A transcriptional regulator from Bacillaceae poses a mixed chemical problem: its surface sets nonpolar helical side chains beside charged residues and a loop with exposed backbone. A binder must cover the nonpolar groups while compensating any polar ones it strips of water. Here the candidate is a 79-residue helical minibinder.

Target sequence: MKLGERLKAFRKSADLTLAQLKDLTGLSVSYLSDLERGRTNPSINTLNKLAGIYKISVSALTEGIEGYGDESEETFIPPALKALKEDPDIGHSVTDNDLLSLSRISLRGKQPQTALEWKEIYLYLNRLLPSEDE

Starting binder, the first running best: SFPLDDDFRFILELARPVVPEVQDAKDDEEIIDIVVEVVPEVLKELGVVIDDDDLEDIIESLLDIIEFLRRRRRRRRRR

A model of the two together, with the target as the first chain:
């Protein structure tokens, strides 16, 4: 289990929303969200605050957690998503940063399984951007 | 219809009204505050009833989408 997933589980067990946790910790909702999504690792000060709220030790909070930034979670790019760089229509405009950002998109623990699905997502999202720099 | 799971099609349709609400936000804290406020309202307008766990999953997915859009927007505007 990853630390962020464990932090989210403790928050849900305490019946707290992220907004309520912000009120208790003084930490921003964006920072708390990033911790739970595994986008950043908490400082020891932050771990102490969360452990106090969840009424456990920092040792219990981090017990059995290995590989902060595990390659399978932080740097893993699904092969279907990687294929976007080889796509004849859009591949030239897709960067490694695009792949990293897209790789975090999931719902209910699932991600798109095909290159066509990722391409549809990519094209849809690009239409949401303002067309200022064409 | 066939290439994209209904869940992902749903989240993209939510992104469409939400993205304009956060486009002028100055930092991540403001973005999240807006999303947390706006998403339940959009779901009510669509007649979608979800529990708190599903709402949090939807918000997290939207925040990842918004981060992608902000990174691409910064790359287009950096000069």
């Amino acid at each position: 289990m990853k630390l962020g997933e464990r932090l989210k589980a403790f928050r849900k067990s305490a019946d707290l929303t992220l907004a309520q946790l912000k009120d208790l910790t003084g930490l921003s909702v964006s920072y708390l969200s990033d911790l739970e999504r595994g986008r950043t690792n908490p400082s020891i000060n932050t771990l102490n605050k969360l452990a106090g709220i969840y009424k456990i030790s920092v040792s219990a909070l981090t017990e059995g957690i290995e590989g902060y930034g595990d390659e399978s979670e932080e740097t893993f790019i699904p092969p279907a998503l990687k294929a976007l760089k080889e796509d004849p229509d859009i591949g030239h405009s897709v960067t490694d940063n695009d792949l990293l950002s897209l790789s975090r998109i999931s719902l209910r623990g699932k991600q798109p399984q095909t290159a066509l699905e990722w391409k549809e997502i990519y094209l849809y999202l690009n239409r949401l951007l303002p067309s200022e720099d064409e | 219809s066939f290439p994209l799971d209904d869940d992902f099609r749903f989240i993209l349709e939510l992104a469409r009204p939400v993205v304009p609400e956060v486009q002028d936000a100055k930092d991540d804290e403001e973005i999240i505050d807006i999303v947390v406020e706006v998403v339940p309202e959009v779901l009510k307008e669509l007649g979608v009833v979800i529990d708190d766990d599903d709402l949090e999953d939807i918000i997290e997915s939207l925040l990842d989408i918004i981060e992608f859009l902000r990174r691409r927007r910064r790359r287009r505007r950096r000069r």

All structures and binding outcomes below are predicted, not measured.

## Design 1

The edits are I32L, F68M and L69M. Binder I32 contacts target V29 and S30, while F68 and L69, on helix 3, cover a target patch including L102, Y122, L125 and L129. Introduce these edits and the result is a large decline in predicted binding. No reliable pose emerges, so contacts cannot explain the loss, and the starting binder is retained.

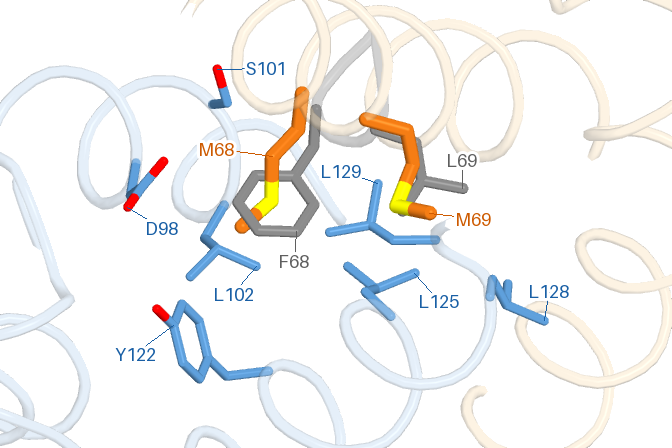
F68M and L69M near target L102, Y122, L125 and L129, with old side chains gray, new ones orange and target residues blue. Throughout, dashed lines are the polar contacts of just the one model drawn; the description keeps to bonds found in a majority of the models.

## Design 2

Helix 3 receives D57E, D64A, L69M and R72I. Binder D57, D64 and R72 form salt bridges with target K8, R37 and D98, respectively, and L69 meets target L125, L128 and L129. The outcome is a predicted gain in binding, and all four edits carry forward.

E57 now hydrogen-bonds to target S106 and the loop backbone of L107, R108 and G109, plausibly because its extra methylene extends the carboxylate's reach. M69 keeps the leucine contacts, A64 rests against target R104, and I72 against L129. No edit is isolated, but the original salt bridges appear replaceable.

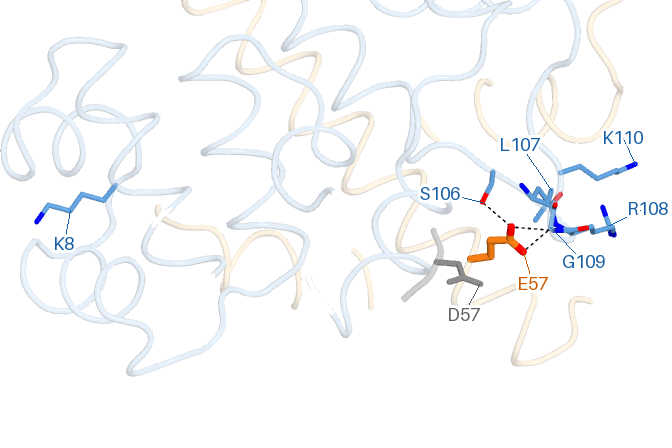
D57E with target K8 and the S106–K110 loop.

## Design 3

The edits are E13D, E57L, F68K and R71Y. Binder E13 grazes target Y124, E57 holds the target loop, F68 covers the nonpolar patch, and R71 hydrogen-bonds to target S101. Introducing them sharply decreases predicted affinity, and none is kept. There is no dependable pose to inspect, although leucine cannot supply glutamate's hydrogen bonds and lysine would put a charge among nonpolar groups.

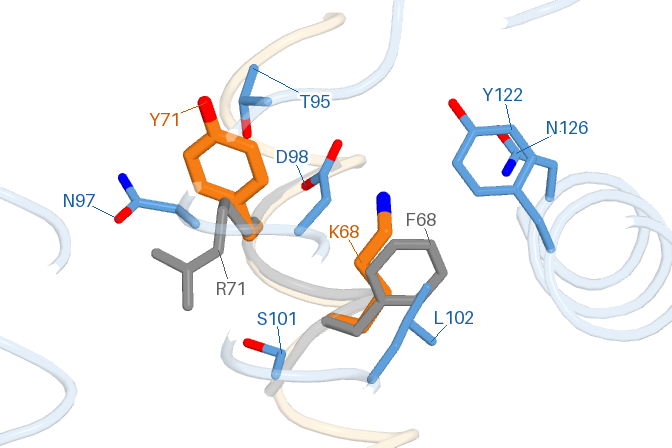
F68K and R71Y, laid onto the earlier pose, near target D98, S101, L102 and Y122.

## Design 4

This design combines R16E, D54L, R75D and R77Q. Binder R16 contacts target Y124 and L128, D54 and R75 pair with target R108 and D98, and R77 brushes target E132. With these edits, modelled binding declines, so the running best stands.

E16 keeps its partners, but both salt bridges vanish and D75 lies near the similarly charged target D98. These electrostatic costs may explain why the pose shifts and E57 loses its bond to target S106.

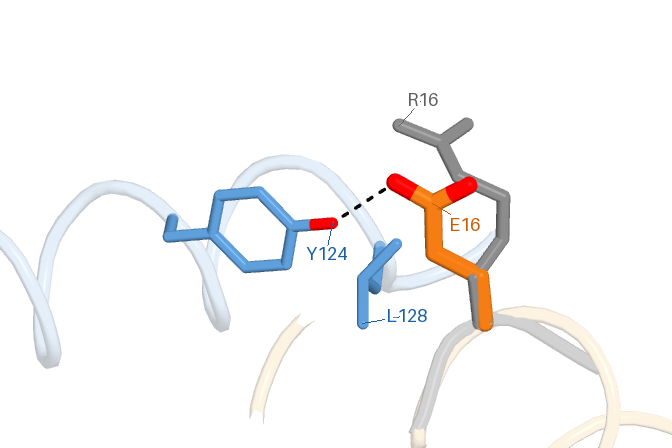
R16E beside target Y124 and L128, with the old binder laid onto the new pose.

## Design 5

The edits are S61D, A64I and F68L. Binder S61 bonds to the backbone of target S106, A64 touches target R104, and F68 meets target D98, L102, Y122 and L125. The outcome is a loss of predicted binding, and the edits are dropped.

D61 bonds to the backbone of target L107, and I64 reaches target R37, S101 and I105 as well. L68 misses target Y122, suggesting that leucine fills this patch less well.

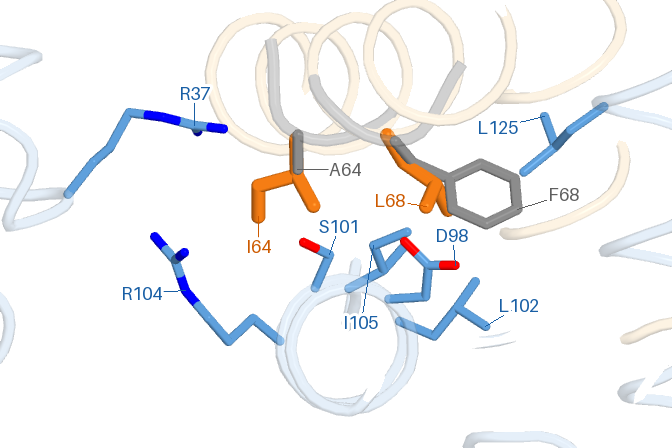
F68L and A64I among target L102, R104, I105 and L125.

## Design 6

Here the edits are D28W, R73K and R75M. Binder D28 has no stable partner, R73 skims target L129, and R75 pairs with target D98. Introducing them lowers computed affinity, leaving the running best in place. W28 meets target N45 in a shifted pose, K73 stays marginal, and M75 disengages. The missing salt bridge may contribute, as in design 4.

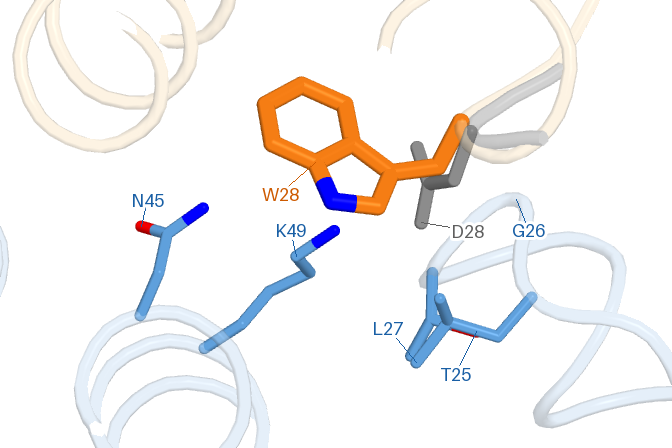
D28W near target T25, L27, N45 and K49.

## Design 7

The edits are F2L, F8H and E13K. Binder F2 contacts target L116 and E120, F8 on helix 1 lies against target S106 and K110–P112, and E13 grazes target Y124. Make these edits and predicted binding scarcely shifts; they are not retained. L2 disengages and K13 remains peripheral, while H8 stays on the loop and bonds to the backbone of target K110, perhaps offsetting the loss.

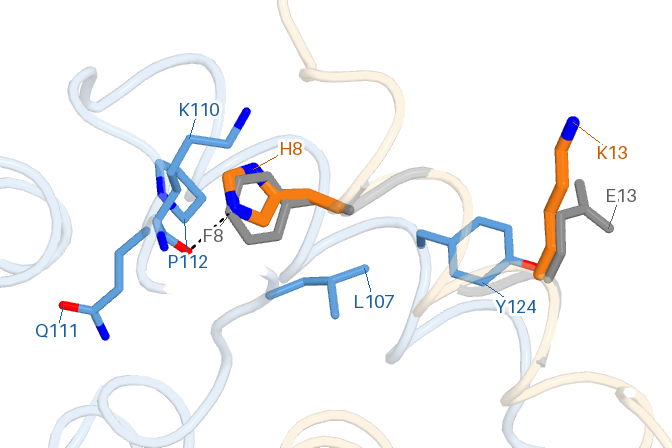
F8H and E13K with target K110, Q111, P112 and Y124.

## Design 8

This design carries D7Y, R16I and E57N. Binder D7 pairs with target R108 and K110, R16 hydrogen-bonds to target Y124, and E57 engages the loop backbone. The outcome is a large predicted loss of binding, and nothing carries forward.

In a shifted pose, Y7 contacts target I105–L107 and I121, I16 has no lasting partner, and N57 hydrogen-bonds only to the backbone of target R108. Removing both carboxylates from a basic loop probably outweighs the new packing.

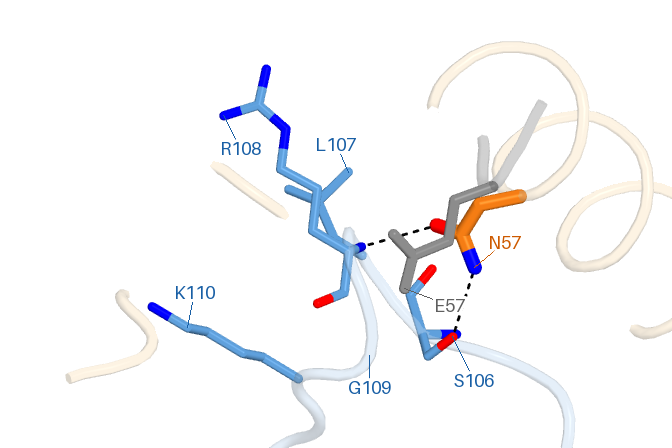
E57N beside target residues S106–K110.

## Design 9

The edits are F8I, D28E and E60I. Binder F8 lies along the target loop, whereas D28 and E60 have no persistent contacts. Introducing them increases predicted affinity, giving a new running best.

I8 contacts target S106, P112 and I121, I60 meets target L18 and S33, and E28 only brushes target S28. The isoleucines plausibly bury more nonpolar surface, though their contributions cannot be separated.

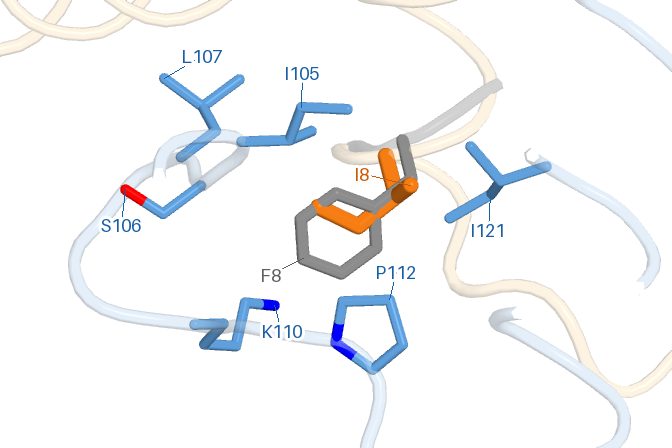
F8I among target S106, K110, P112 and I121.

## Design 10

The edits are I11V, I58L and F68M. Binder I11 touches target I105 and L107, I58 also meets L107, and F68 occupies the patch around target Y122. Introduce them and there is no appreciable shift in modelled binding, so the running best stays.

V11 loses target I105 and L58 eases away from L107. M68 loses target L125 but keeps Y122 and adds S101. Flexible methionine appears tolerable here, so F68M alone need not explain design 1.

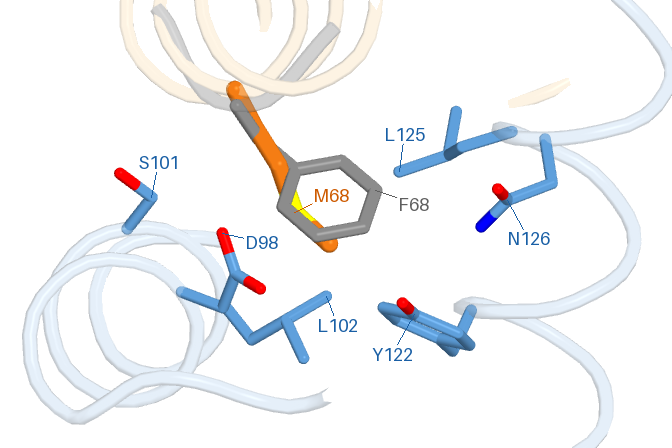
F68M with target D98, S101, L102, Y122 and L125.

## Design 11

This design combines I58L, A64I and F68L, at positions facing target L107, R104 and the Y122 patch, respectively. The outcome is a loss of computed binding, and the set is discarded. L58 makes little contact, I64 adds target S101 and I105, and L68 again misses Y122. Since A64I and F68L also occur together in design 5, either added bulk at 64 or poorer filling at 68 could be responsible.

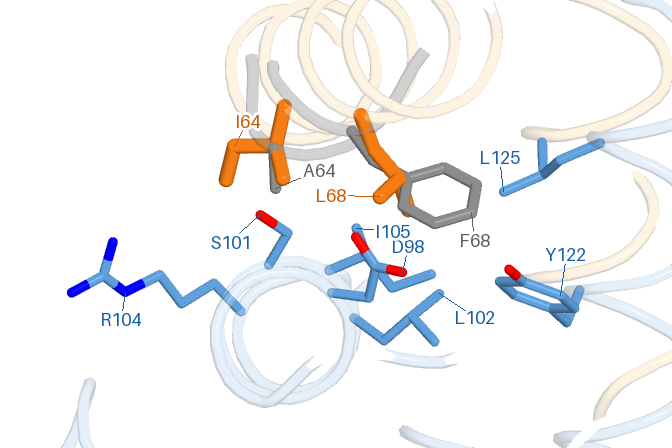
F68L and A64I near target S101, R104, I105 and Y122.

## Design 12

The edits are A15G, E56R, E57R and E67S. Binder A15 grazes target L128, E56 and E67 pair with target R11 and R104, and E57 bonds to the loop. Introducing them greatly decreases predicted affinity, and none is adopted.

The pose moves, and all four new residues make little or no contact. Arginine is probably repelled by these basic surroundings and cannot replace a hydrogen-bond acceptor, while glycine may destabilize helix 1.

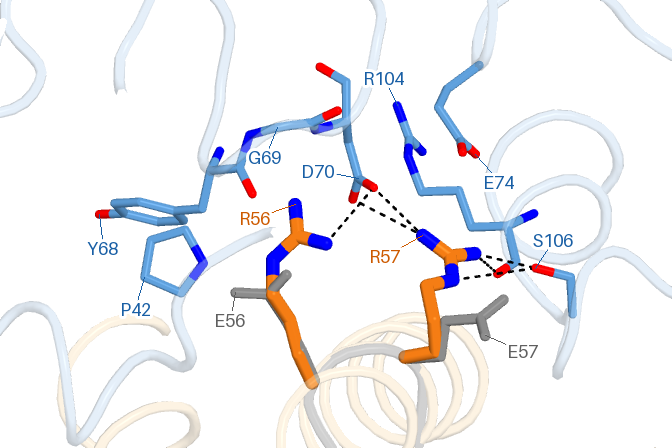
E56R and E57R, with the old binder laid onto the new pose, near target D70, E74, R104 and S106.

## Design 13

The edits are L12F, E57Y and R73N. Binder L12 sits against target I121, Y124 and L125, E57 holds the loop, and R73 skims target L129 and E132. With these edits, predicted binding declines steeply, and the running best is unchanged.

F12 keeps its neighbours and adds target I105, and N73 meets target L129. Y57 contacts target R37 and L107 without the loop hydrogen bonds, a likely cost, although F12 also loses a backbone bond to target Y124.

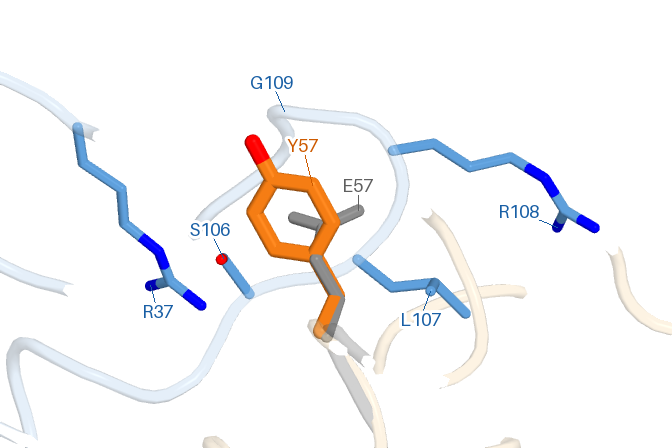
E57Y with target R37 and S106–G109.

## Design 14

This design carries P3N, I50L and I58L. Binder loop residues P3 and I50 lightly touch target E117 and R108, while I58 rests on target L107. The outcome is a gain in predicted binding, and the edits are kept.

All three new residues make only glancing contact. Elsewhere, binder D5 and D7 settle against target K110 and I11 against S106, but I8 and D54 lose some packing. The contacts do not clearly explain the gain.

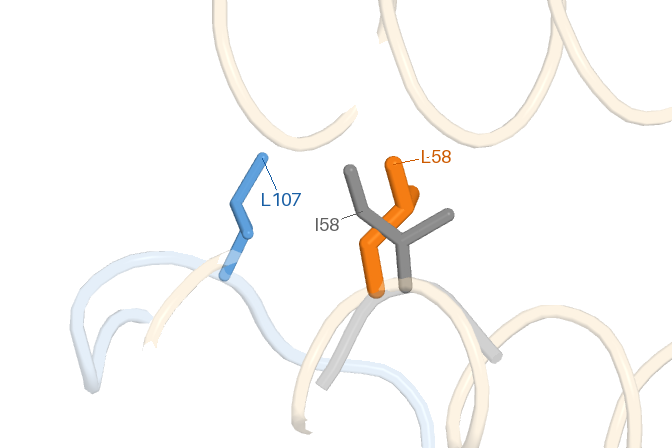
I58L beside target L107.

## Design 15

The edits are E29L, L58A and M69F. Binder E29 lies near the acidic target D23, L58 grazes target L107, and M69 spans target L125, L128 and L129. Introducing them reduces expected affinity, so they are dropped.

L29 and A58 are marginal to the interface, and F69 retains only target L129. A rigid ring may fit the leucine cluster less well than methionine, outweighing any relief of charge repulsion at 29.

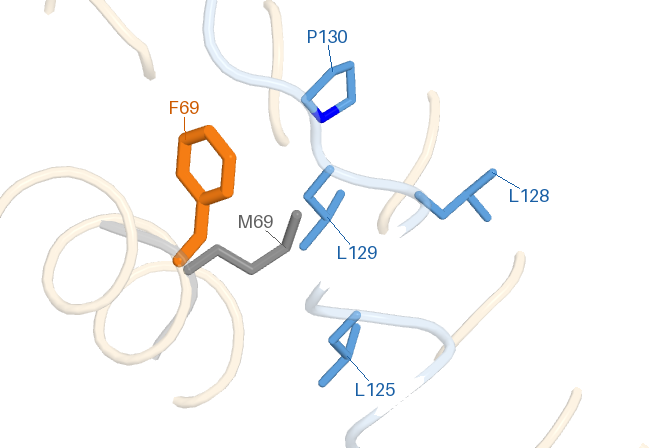
M69F with target L125, L128, L129 and P130.

## Design 16

The edits are F2N, E57N and I72D. Binder F2 touches target E120, E57 bonds along target S106–G109, and I72 covers target L129. Introduce them and modelled binding declines, leaving the running best intact.

N2 disengages, D72 merely brushes target N126, and N57 trades the loop for a hydrogen bond to target R37. Lost loop bonds and lost nonpolar contact probably both contribute.

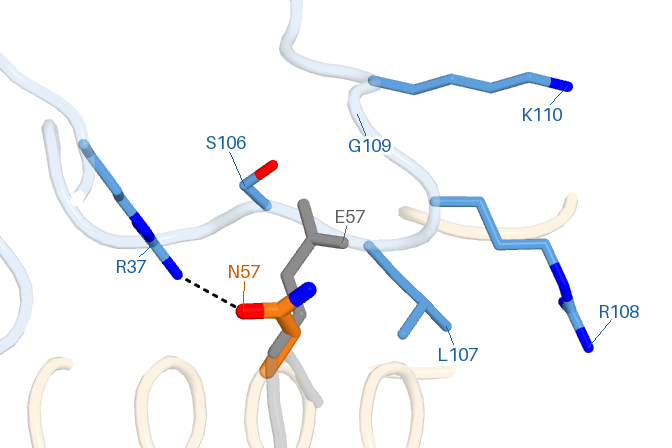
E57N near target R37 and S106–K110.

## Overall design and interface preferences

The overall best is design 14, which has a confidently modelled interface and is predicted to bind far better than the start. It carries P3N, F8I, D28E, I50L, D57E, I58L, E60I, D64A, L69M and R72I.

Final sequence: SFNLDDDIRFILELARPVVPEVQDAKDEEEIIDIVVEVVPEVLKELGVVLDDDDLEELIISLLAIIEFMRRIRRRRRRR

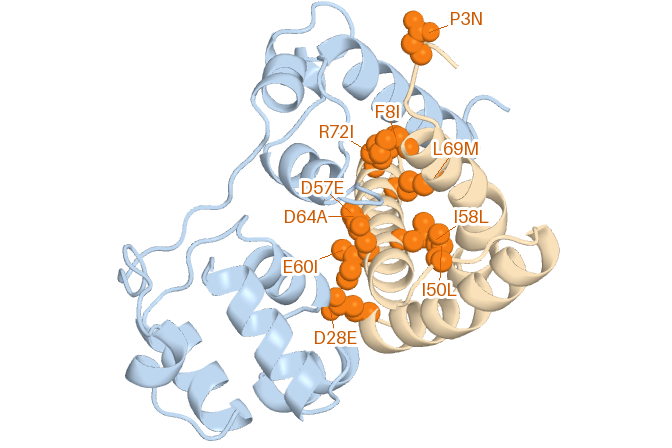
The final complex, with the target pale blue, the binder pale orange and side chains that differ from the start as orange spheres.

Because edits come in groups, preferences at single positions are inferences. The predictions most consistently favor glutamate at binder position 57, accepting hydrogen bonds from the target's S106–G109 loop. They also favor complementary charges: binder D5, D7 and D54 near target R108 and K110, D53 and E56 near target K8, R11 and K12, E67 opposite target R104, and R71 and R75 opposite target D98.

For packing, the predictions favor aliphatic residues at binder 8, 11 and 12 against target I105, L107, I121 and Y124, and isoleucine at 60 against target L18. Binder 68 suits phenylalanine, or in one context methionine, reaching target Y122, while M69 and I72 cover the target's L125, L128 and L129 cluster. They disfavor replacing E57, removing or reversing the charges at 7, 54, 56, 67 and 75, placing charge at 68 or an acid at 72, putting phenylalanine at 69, and combining isoleucine at 64 with leucine at 68.